A helix that exposes greasy and charged side chains together sets a binder a mixed problem: it must cover the hydrocarbon without depriving the neighbouring polar groups of partners. The site studied here, on a WYL domain-containing protein from Ohtaekwangia, was of this kind, and the binder was a nanobody (VHH). All structures and outcomes described were computed predictions, and none was tested by experiment.

Target sequence: MMTFHEKLSILNIMKEARQSIELTYNKRQVVQKCQIVQVINNEYIIIRQRKSFFSNVRAFLSIDAVDDIKID

Starting nanobody: EVQLVESGGGLVQPGGSLRLSCAASGYSVSDIDDGWYRQAPGKGREFVAAILVSGRTLYADSVKGRFTISRDNSKNTVYLQMNSLRAEDTAVYYCAAFLNSGGFTRYWGQGTQVTVSS

Co-folded model of the target and the binder:
Amino acid sequence: MMTFHEKLSILNIMKEARQSIELTYNKRQVVQKCQIVQVINNEYIIIRQRKSFFSNVRAFLSIDAVDDIKID
Amino acid sequence: EVQLVESGGGLVQPGGSLRLSCAASGYSVSDIDDGWYRQAPGKGREFVAAILVSGRTLYADSVKGRFTISRDNSKNTVYLQMNSLRAEDTAVYYCAAFLNSGGFTRYWGQGTQVTVSS
């Protein structure tokens, strides 16, 4: 199980790397092929998911609710 | 002053192995998250692997099962063991330190060339 500090470290590393990842969020939600755009106040993230070749969707998520991070 | 010095790159045949070293100064590798990135000609940099202060390791999907990151606190050095090398692993490999002091900051080494060619 990841500690909060580990989650924060991983998310910052993935943001800086512009790395595509998969998040497990709120135990059940799988957020596929997203990139971290911003880490806010060490509490929240803004992510971007590519929906099509020409469009992306952004979401605002609580870091506390991130359960797992898989690197693509 | 943070300094990272990579070494261990070279020319190797497909299927071969190399071990990269990143000698760190200005911080203790036990206190900071460290990692490796790579950049092939004409491409952007790509995450390869990281080792967190906790000892947790992270790998890009393209290298899982072939590459192993580790550290030796007594030598203040981070290693990347690369096995089963492929042509697509050809790149300059950079060591990185991920400092979270007043903001998230990344330091790079100079890079070491890895060429996988038959």

Residues were numbered sequentially along each chain, not by an antibody convention. The target helix presented I10, I13, M14 and A17 among the polar E6, S9, N12 and E16, with I71 and D72 nearby at the end of the chain. The nanobody met this surface with its three CDR loops and part of its framework. Each variant carried swaps in the nanobody and was compared with the parent sequence, meaning the best design up to that point.

## Variant 1: L58Q

In the starting design, CDR2 residue L58 rested against target I10 and I71. Swapping it for glutamine gave a large predicted loss of affinity. The variant could not be placed on the target with confidence, perhaps because a polar amide gains little between isoleucines to repay the water it must shed.

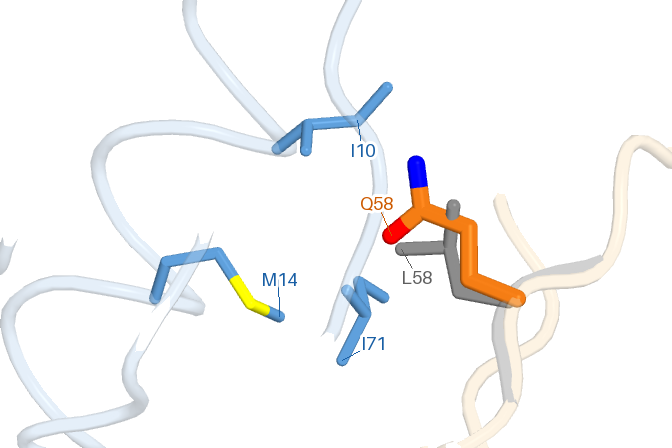
L58Q laid onto the parent's pose near target I10, M14 and I71, with the old side chain gray, the new one orange and target residues blue. Dashes in these pictures mark polar contacts in a single prediction; the text follows the consensus of the predictions, so the two can differ.

## Variant 2: L52I/S54Y

Both swaps lay in CDR2, where L52 contacted target E6 and I10, and S54 sat against E6 and hydrogen-bonded to it. Predicted affinity was far lower. I52 touched target E6 and S9 but not I10, Y54 only grazed target H5, and binder R56 no longer lay against E6. A weakened hold on that glutamate was a plausible cause, although the swaps could not be judged separately.

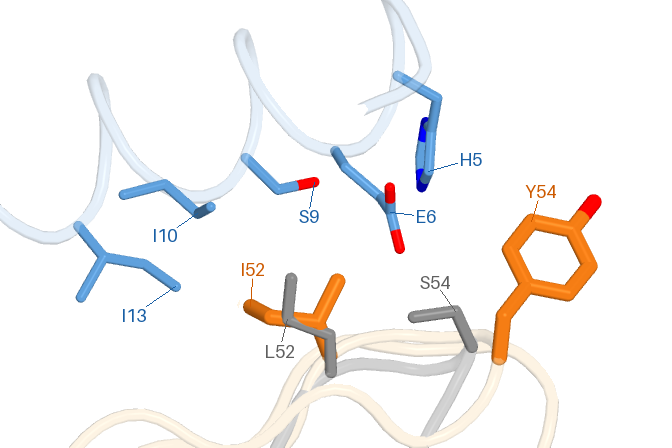
L52I/S54Y beside target H5, E6, S9, I10 and I13.

## Variant 3: D33E/F98M

D33 in CDR1 hydrogen-bonded to target S9, while F98 in CDR3 leaned on target I13. Together the swaps were expected to reduce affinity. E33 kept the hydrogen bond and reached I13, and M98 spread across target N12, I13 and E16, though framework Y37 lost touch with target A17. Wider contact was thus no guarantee of improvement, possibly because these flexible side chains cost more to hold in place.

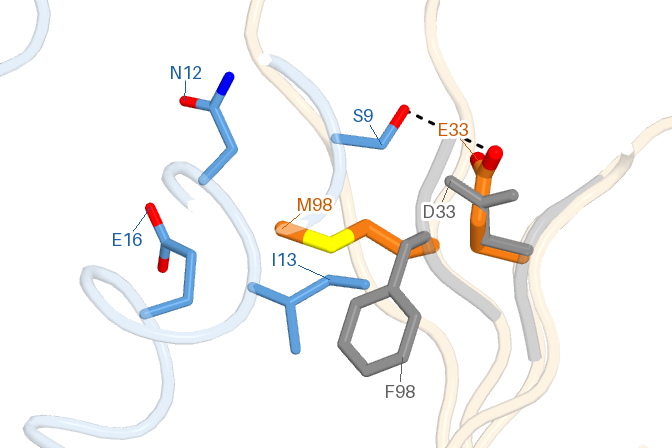
D33E/F98M with target S9, N12, I13 and E16.

## Variant 4: R106N

R106 in CDR3 lay along target E16. The swap to asparagine brought a predicted loss. N106 scarcely reached the glutamate, suggesting that a short, neutral side chain could not replace arginine's length and complementary charge.

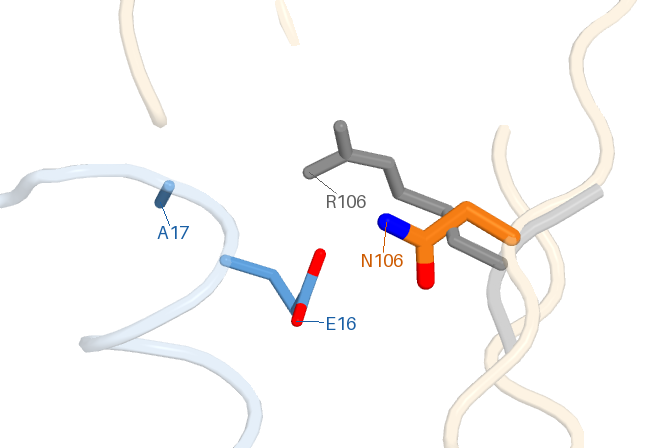
R106N near target E16 and A17.

## Variant 5: F98G

This swap removed the CDR3 ring that contacted target I13. Affinity was predicted to fall sharply. G98 made no stable contact, and although binder L99 now met I13, it evidently did not compensate. Glycine probably both sacrificed hydrophobic surface and loosened the loop.

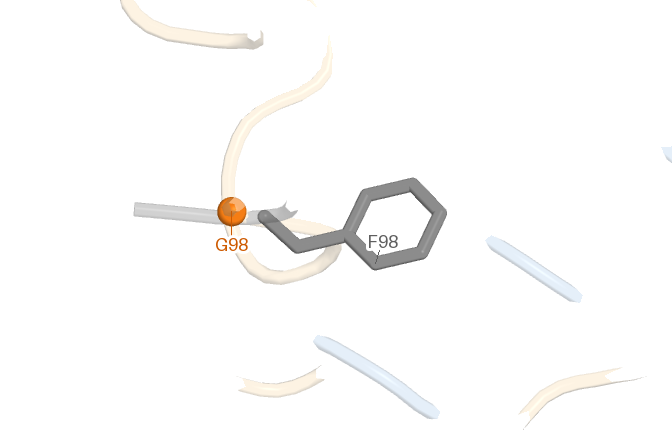
F98G with the parent laid onto the variant's pose, where no target residue was close enough to be drawn.

## Variant 6: L52I/R56K

In CDR2, L52 touched target E6 and I10, and R56 lay against E6 in a salt bridge. The variant had lower predicted affinity. I52 retained the leucine's partners, whereas K56 settled against target M2 and I10 and formed no salt bridge. Keeping the positive charge had not preserved the ion pair, a likely contributor, although an effect of the branched isoleucine could not be excluded.

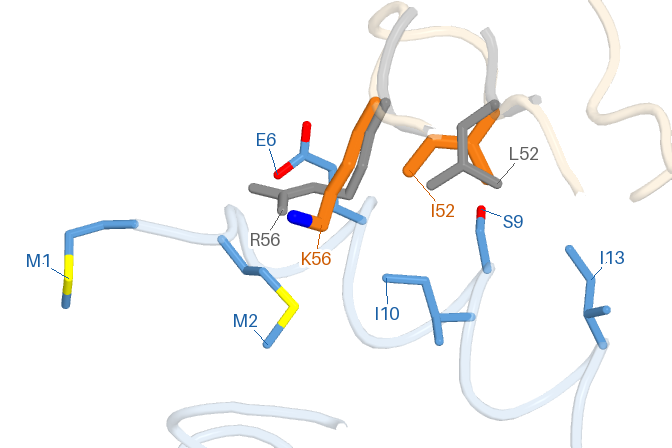
L52I/R56K among target M1, M2, E6, S9, I10 and I13.

## Variant 7: D33E/S54P

These swaps altered the hydrogen-bonding partners of target S9 and E6, binder D33 and S54 respectively. A large predicted loss followed, and no reliable binding arrangement emerged. Proline lacks serine's hydroxyl and restricts the backbone, so it may have disturbed CDR2, but D33E had also been present in an earlier unfavourable variant.

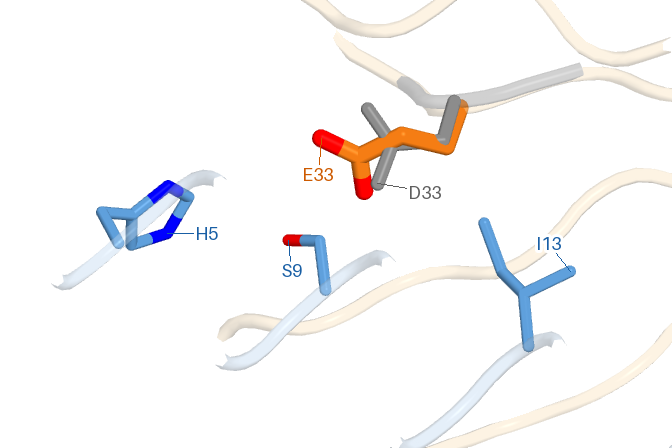
The D33E swap of this variant, with target H5, S9 and I13.

## Variant 8: L52F/Y59L

Within CDR2, L52 met target E6 and I10, while Y59 only brushed target I71. This pair was expected to reduce affinity. F52 contacted target I10, I13 and M14, L59 had no lasting contact, and the nanobody shifted. Binder D33 and L58 gained contact with target I13 and M14, respectively, and binder Y37 exchanged target A17 for a hydrogen bond to E16. Framework F47, however, left target M14 and I71. The larger ring at 52 may have been accommodated at the framework's expense.

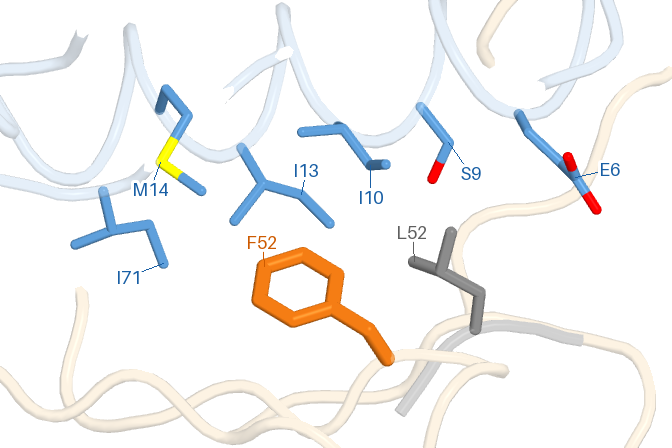
The L52F swap of this variant, with target E6, S9, I10, I13, M14 and I71.

## Variant 9: L58V

Here the CDR2 leucine lying against target I10 and I71 was shortened to valine. The result was a predicted gain, and the variant became the parent sequence. V58 kept the same partners, and binder L52 additionally reached target S9. Unlike glutamine, valine preserved the nonpolar character of the position, and its smaller size may have let CDR2 sit closer to the helix.

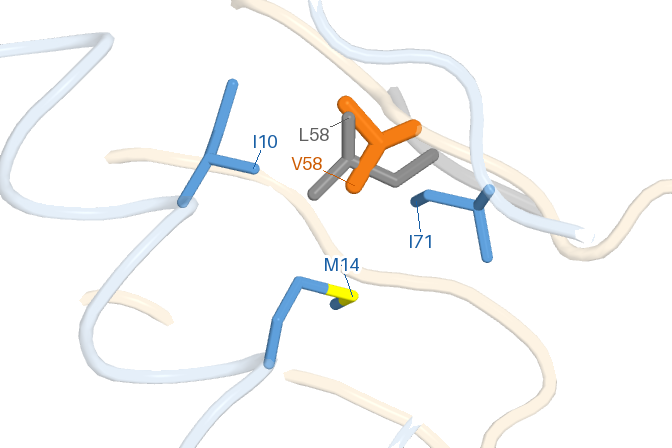
L58V with target I10, M14 and I71.

## Variant 10: L52Y/F98P

In the new parent, L52 contacted target E6, S9 and I10, and F98 still rested on target I13. Predicted affinity dropped steeply, with no dependable placement of the nanobody. Tyrosine could have crowded the helix, or proline could have distorted CDR3 while removing its ring at I13; the pair did not distinguish these explanations.

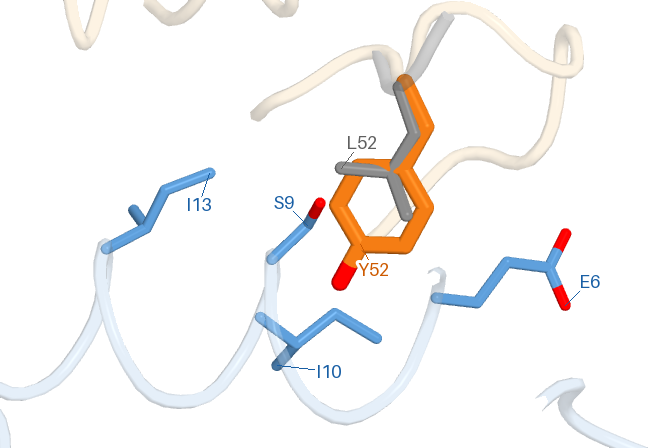
The L52Y swap laid onto the parent's pose, with target E6, S9, I10 and I13.

## Variant 11: R56Y/N100D

R56 now hydrogen-bonded to the backbone of target M1 and lay against M2, besides its contact and salt bridge with E6. N100 in CDR3 barely met target N12. The swaps produced a predicted loss. Y56 covered target M2, E6 and I10 without arginine's polar bonds, and D100 made no persistent contact. Binder F47 gained target Q19, and binder D61 a backbone hydrogen bond to target I71. These additions apparently did not offset removing a positive charge and adding a negative one opposite an acidic helix face.

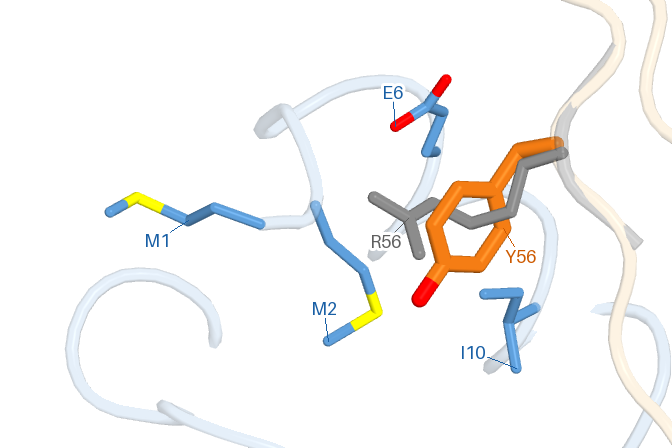
The R56Y swap of this variant, with target M1, M2, E6 and I10.

## Variant 12: R106A

In this parent, R106 formed a salt bridge with target E16 and a hydrogen bond to its backbone. Truncation to alanine was expected to reduce affinity. A106 still touched E16, and binder Y37 gained a hydrogen bond to the backbone of target I13, but the arginine's bonds were gone. As with asparagine, the result pointed to the value of a long, cationic side chain.

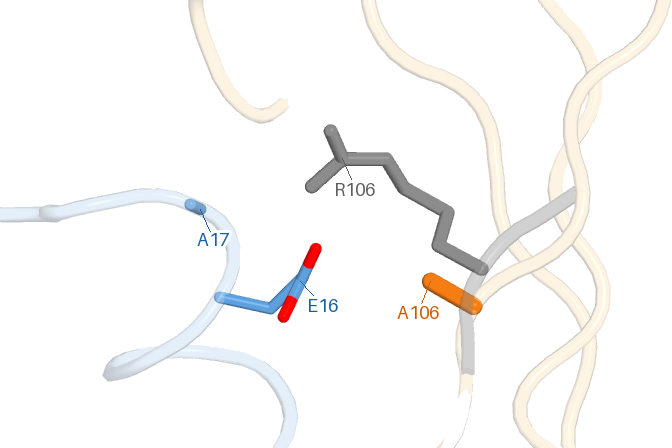
R106A near target E16 and A17.

## Variant 13: D33L/R56D

D33 was the hydrogen-bonding partner of target S9, and R56 engaged target M1, M2 and E6. Predicted affinity was lower after the swaps. L33 made only nonbonded contact with target S9, I10 and I13, while D56 merely skimmed target I71. The nanobody moved: V58 reached target M14, Y37 left target A17 to hydrogen-bond with E16, and F47 traded target M14 and I71 for E16. Repulsion between D56 and target E6 may have contributed, as may the lost hydrogen bond to S9.

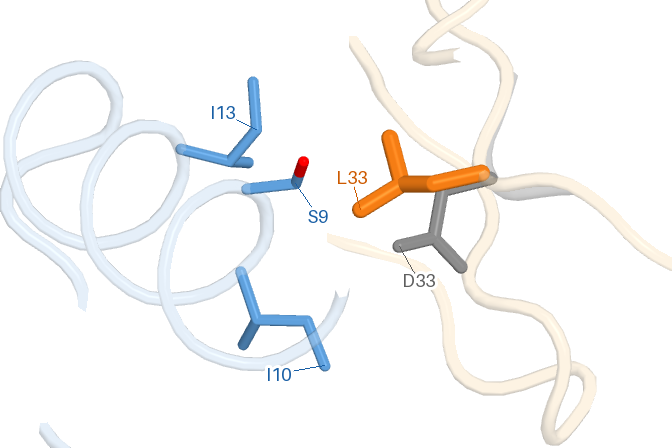
The D33L swap with the parent laid onto the variant's pose, showing target S9, I10 and I13.

## Variant 14: Y59I/R106N

Y59 had only marginal contact with target I71, whereas R106 was bonded to the side chain and backbone of target E16. The predicted loss was large, and the position of the nanobody became uncertain. R106N alone had been less damaging in the earlier parent, so Y59 may have helped support CDR2, although the different backgrounds limited that comparison.

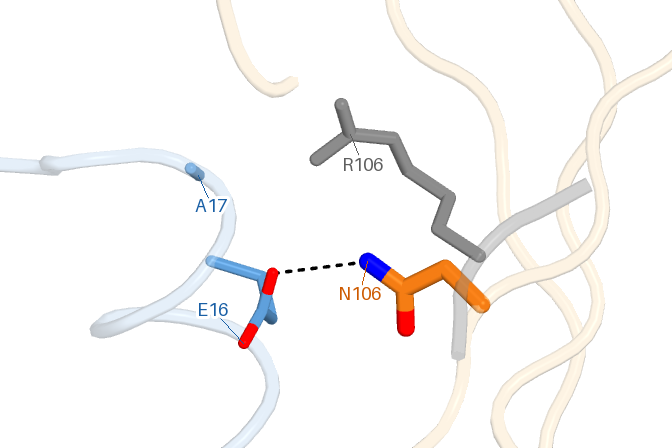
The R106N swap of this variant, near target E16 and A17.

## Variant 15: L52P/S54E

L52 lay across target E6, S9 and I10, and S54 hydrogen-bonded to E6. Replacing both was expected to reduce affinity greatly. No trustworthy complex was obtained. Proline could have bent CDR2, and glutamate would have brought a like charge towards target E6.

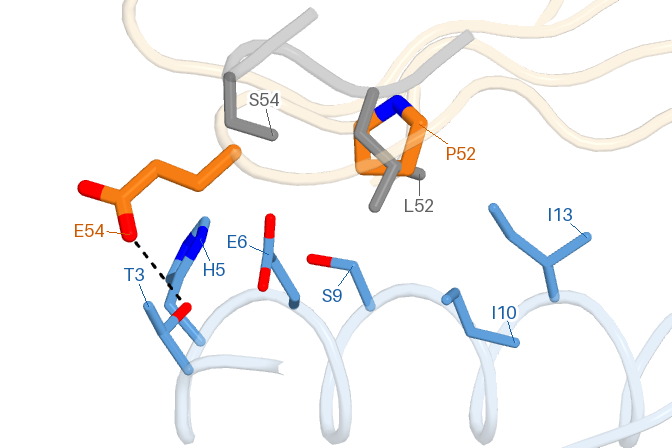
L52P/S54E with target T3, H5, E6, S9, I10 and I13.

## Variant 16: D34N/T57A

Neither D34 in CDR1 nor T57 in CDR2 had a stable contact with the target. The pair was expected to enhance affinity and was carried forward. N34 and A57 also made no steady contact, so direct interactions did not explain the gain. Removing a negative charge or subtly changing loop shape may have helped, but neither swap was tested alone.

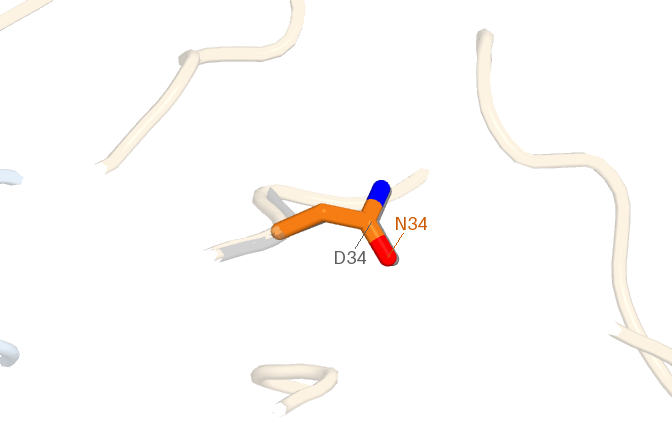
The D34N swap of this variant, with no target residue close enough to be drawn.

## The resulting design and the needs of the site

The best design combined D34N/T57A/L58V. Its predicted affinity was far higher than that of the starting nanobody, and its interface was modelled with confidence.

Final nanobody: EVQLVESGGGLVQPGGSLRLSCAASGYSVSDIDNGWYRQAPGKGREFVAAILVSGRAVYADSVKGRFTISRDNSKNTVYLQMNSLRAEDTAVYYCAAFLNSGGFTRYWGQGTQVTVSS

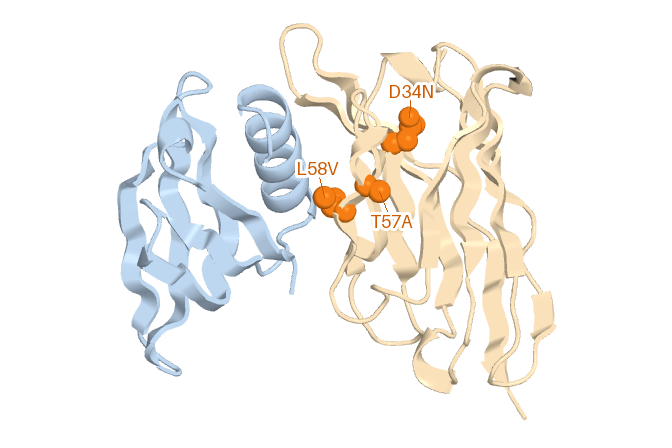
The final complex, with the target pale blue, the binder pale orange and the side chains that differ from the start as orange spheres.

The predictions favoured nonpolar cover for the centre of the site: a compact valine at binder position 58 against target I10 and I71, leucine at 52 along target E6, S9 and I10, and phenylalanine at 98 on target I13. The modelled interface also included binder F47 on target I13, M14, Q19 and I71, binder F104 on target N12, I13 and E16, binder Y37 on target A17, and backbone hydrogen bonds from binder D61 to target I71 and D72. These positions were never varied, so their preferences remained untested.

Around that centre, the predictions favoured arginines at binder 56 and 106 for target E6 and E16, with S54 and D33 hydrogen-bonding to target E6 and S9, and N34 and A57 as a pair outside the direct interface. They argued against a polar amide at 58, glycine at 98 and short, neutral residues at 106. Less certainly, because the evidence came from paired swaps, they also argued against aromatic rings at 52, prolines in the contacting loops and acidic side chains facing target E6.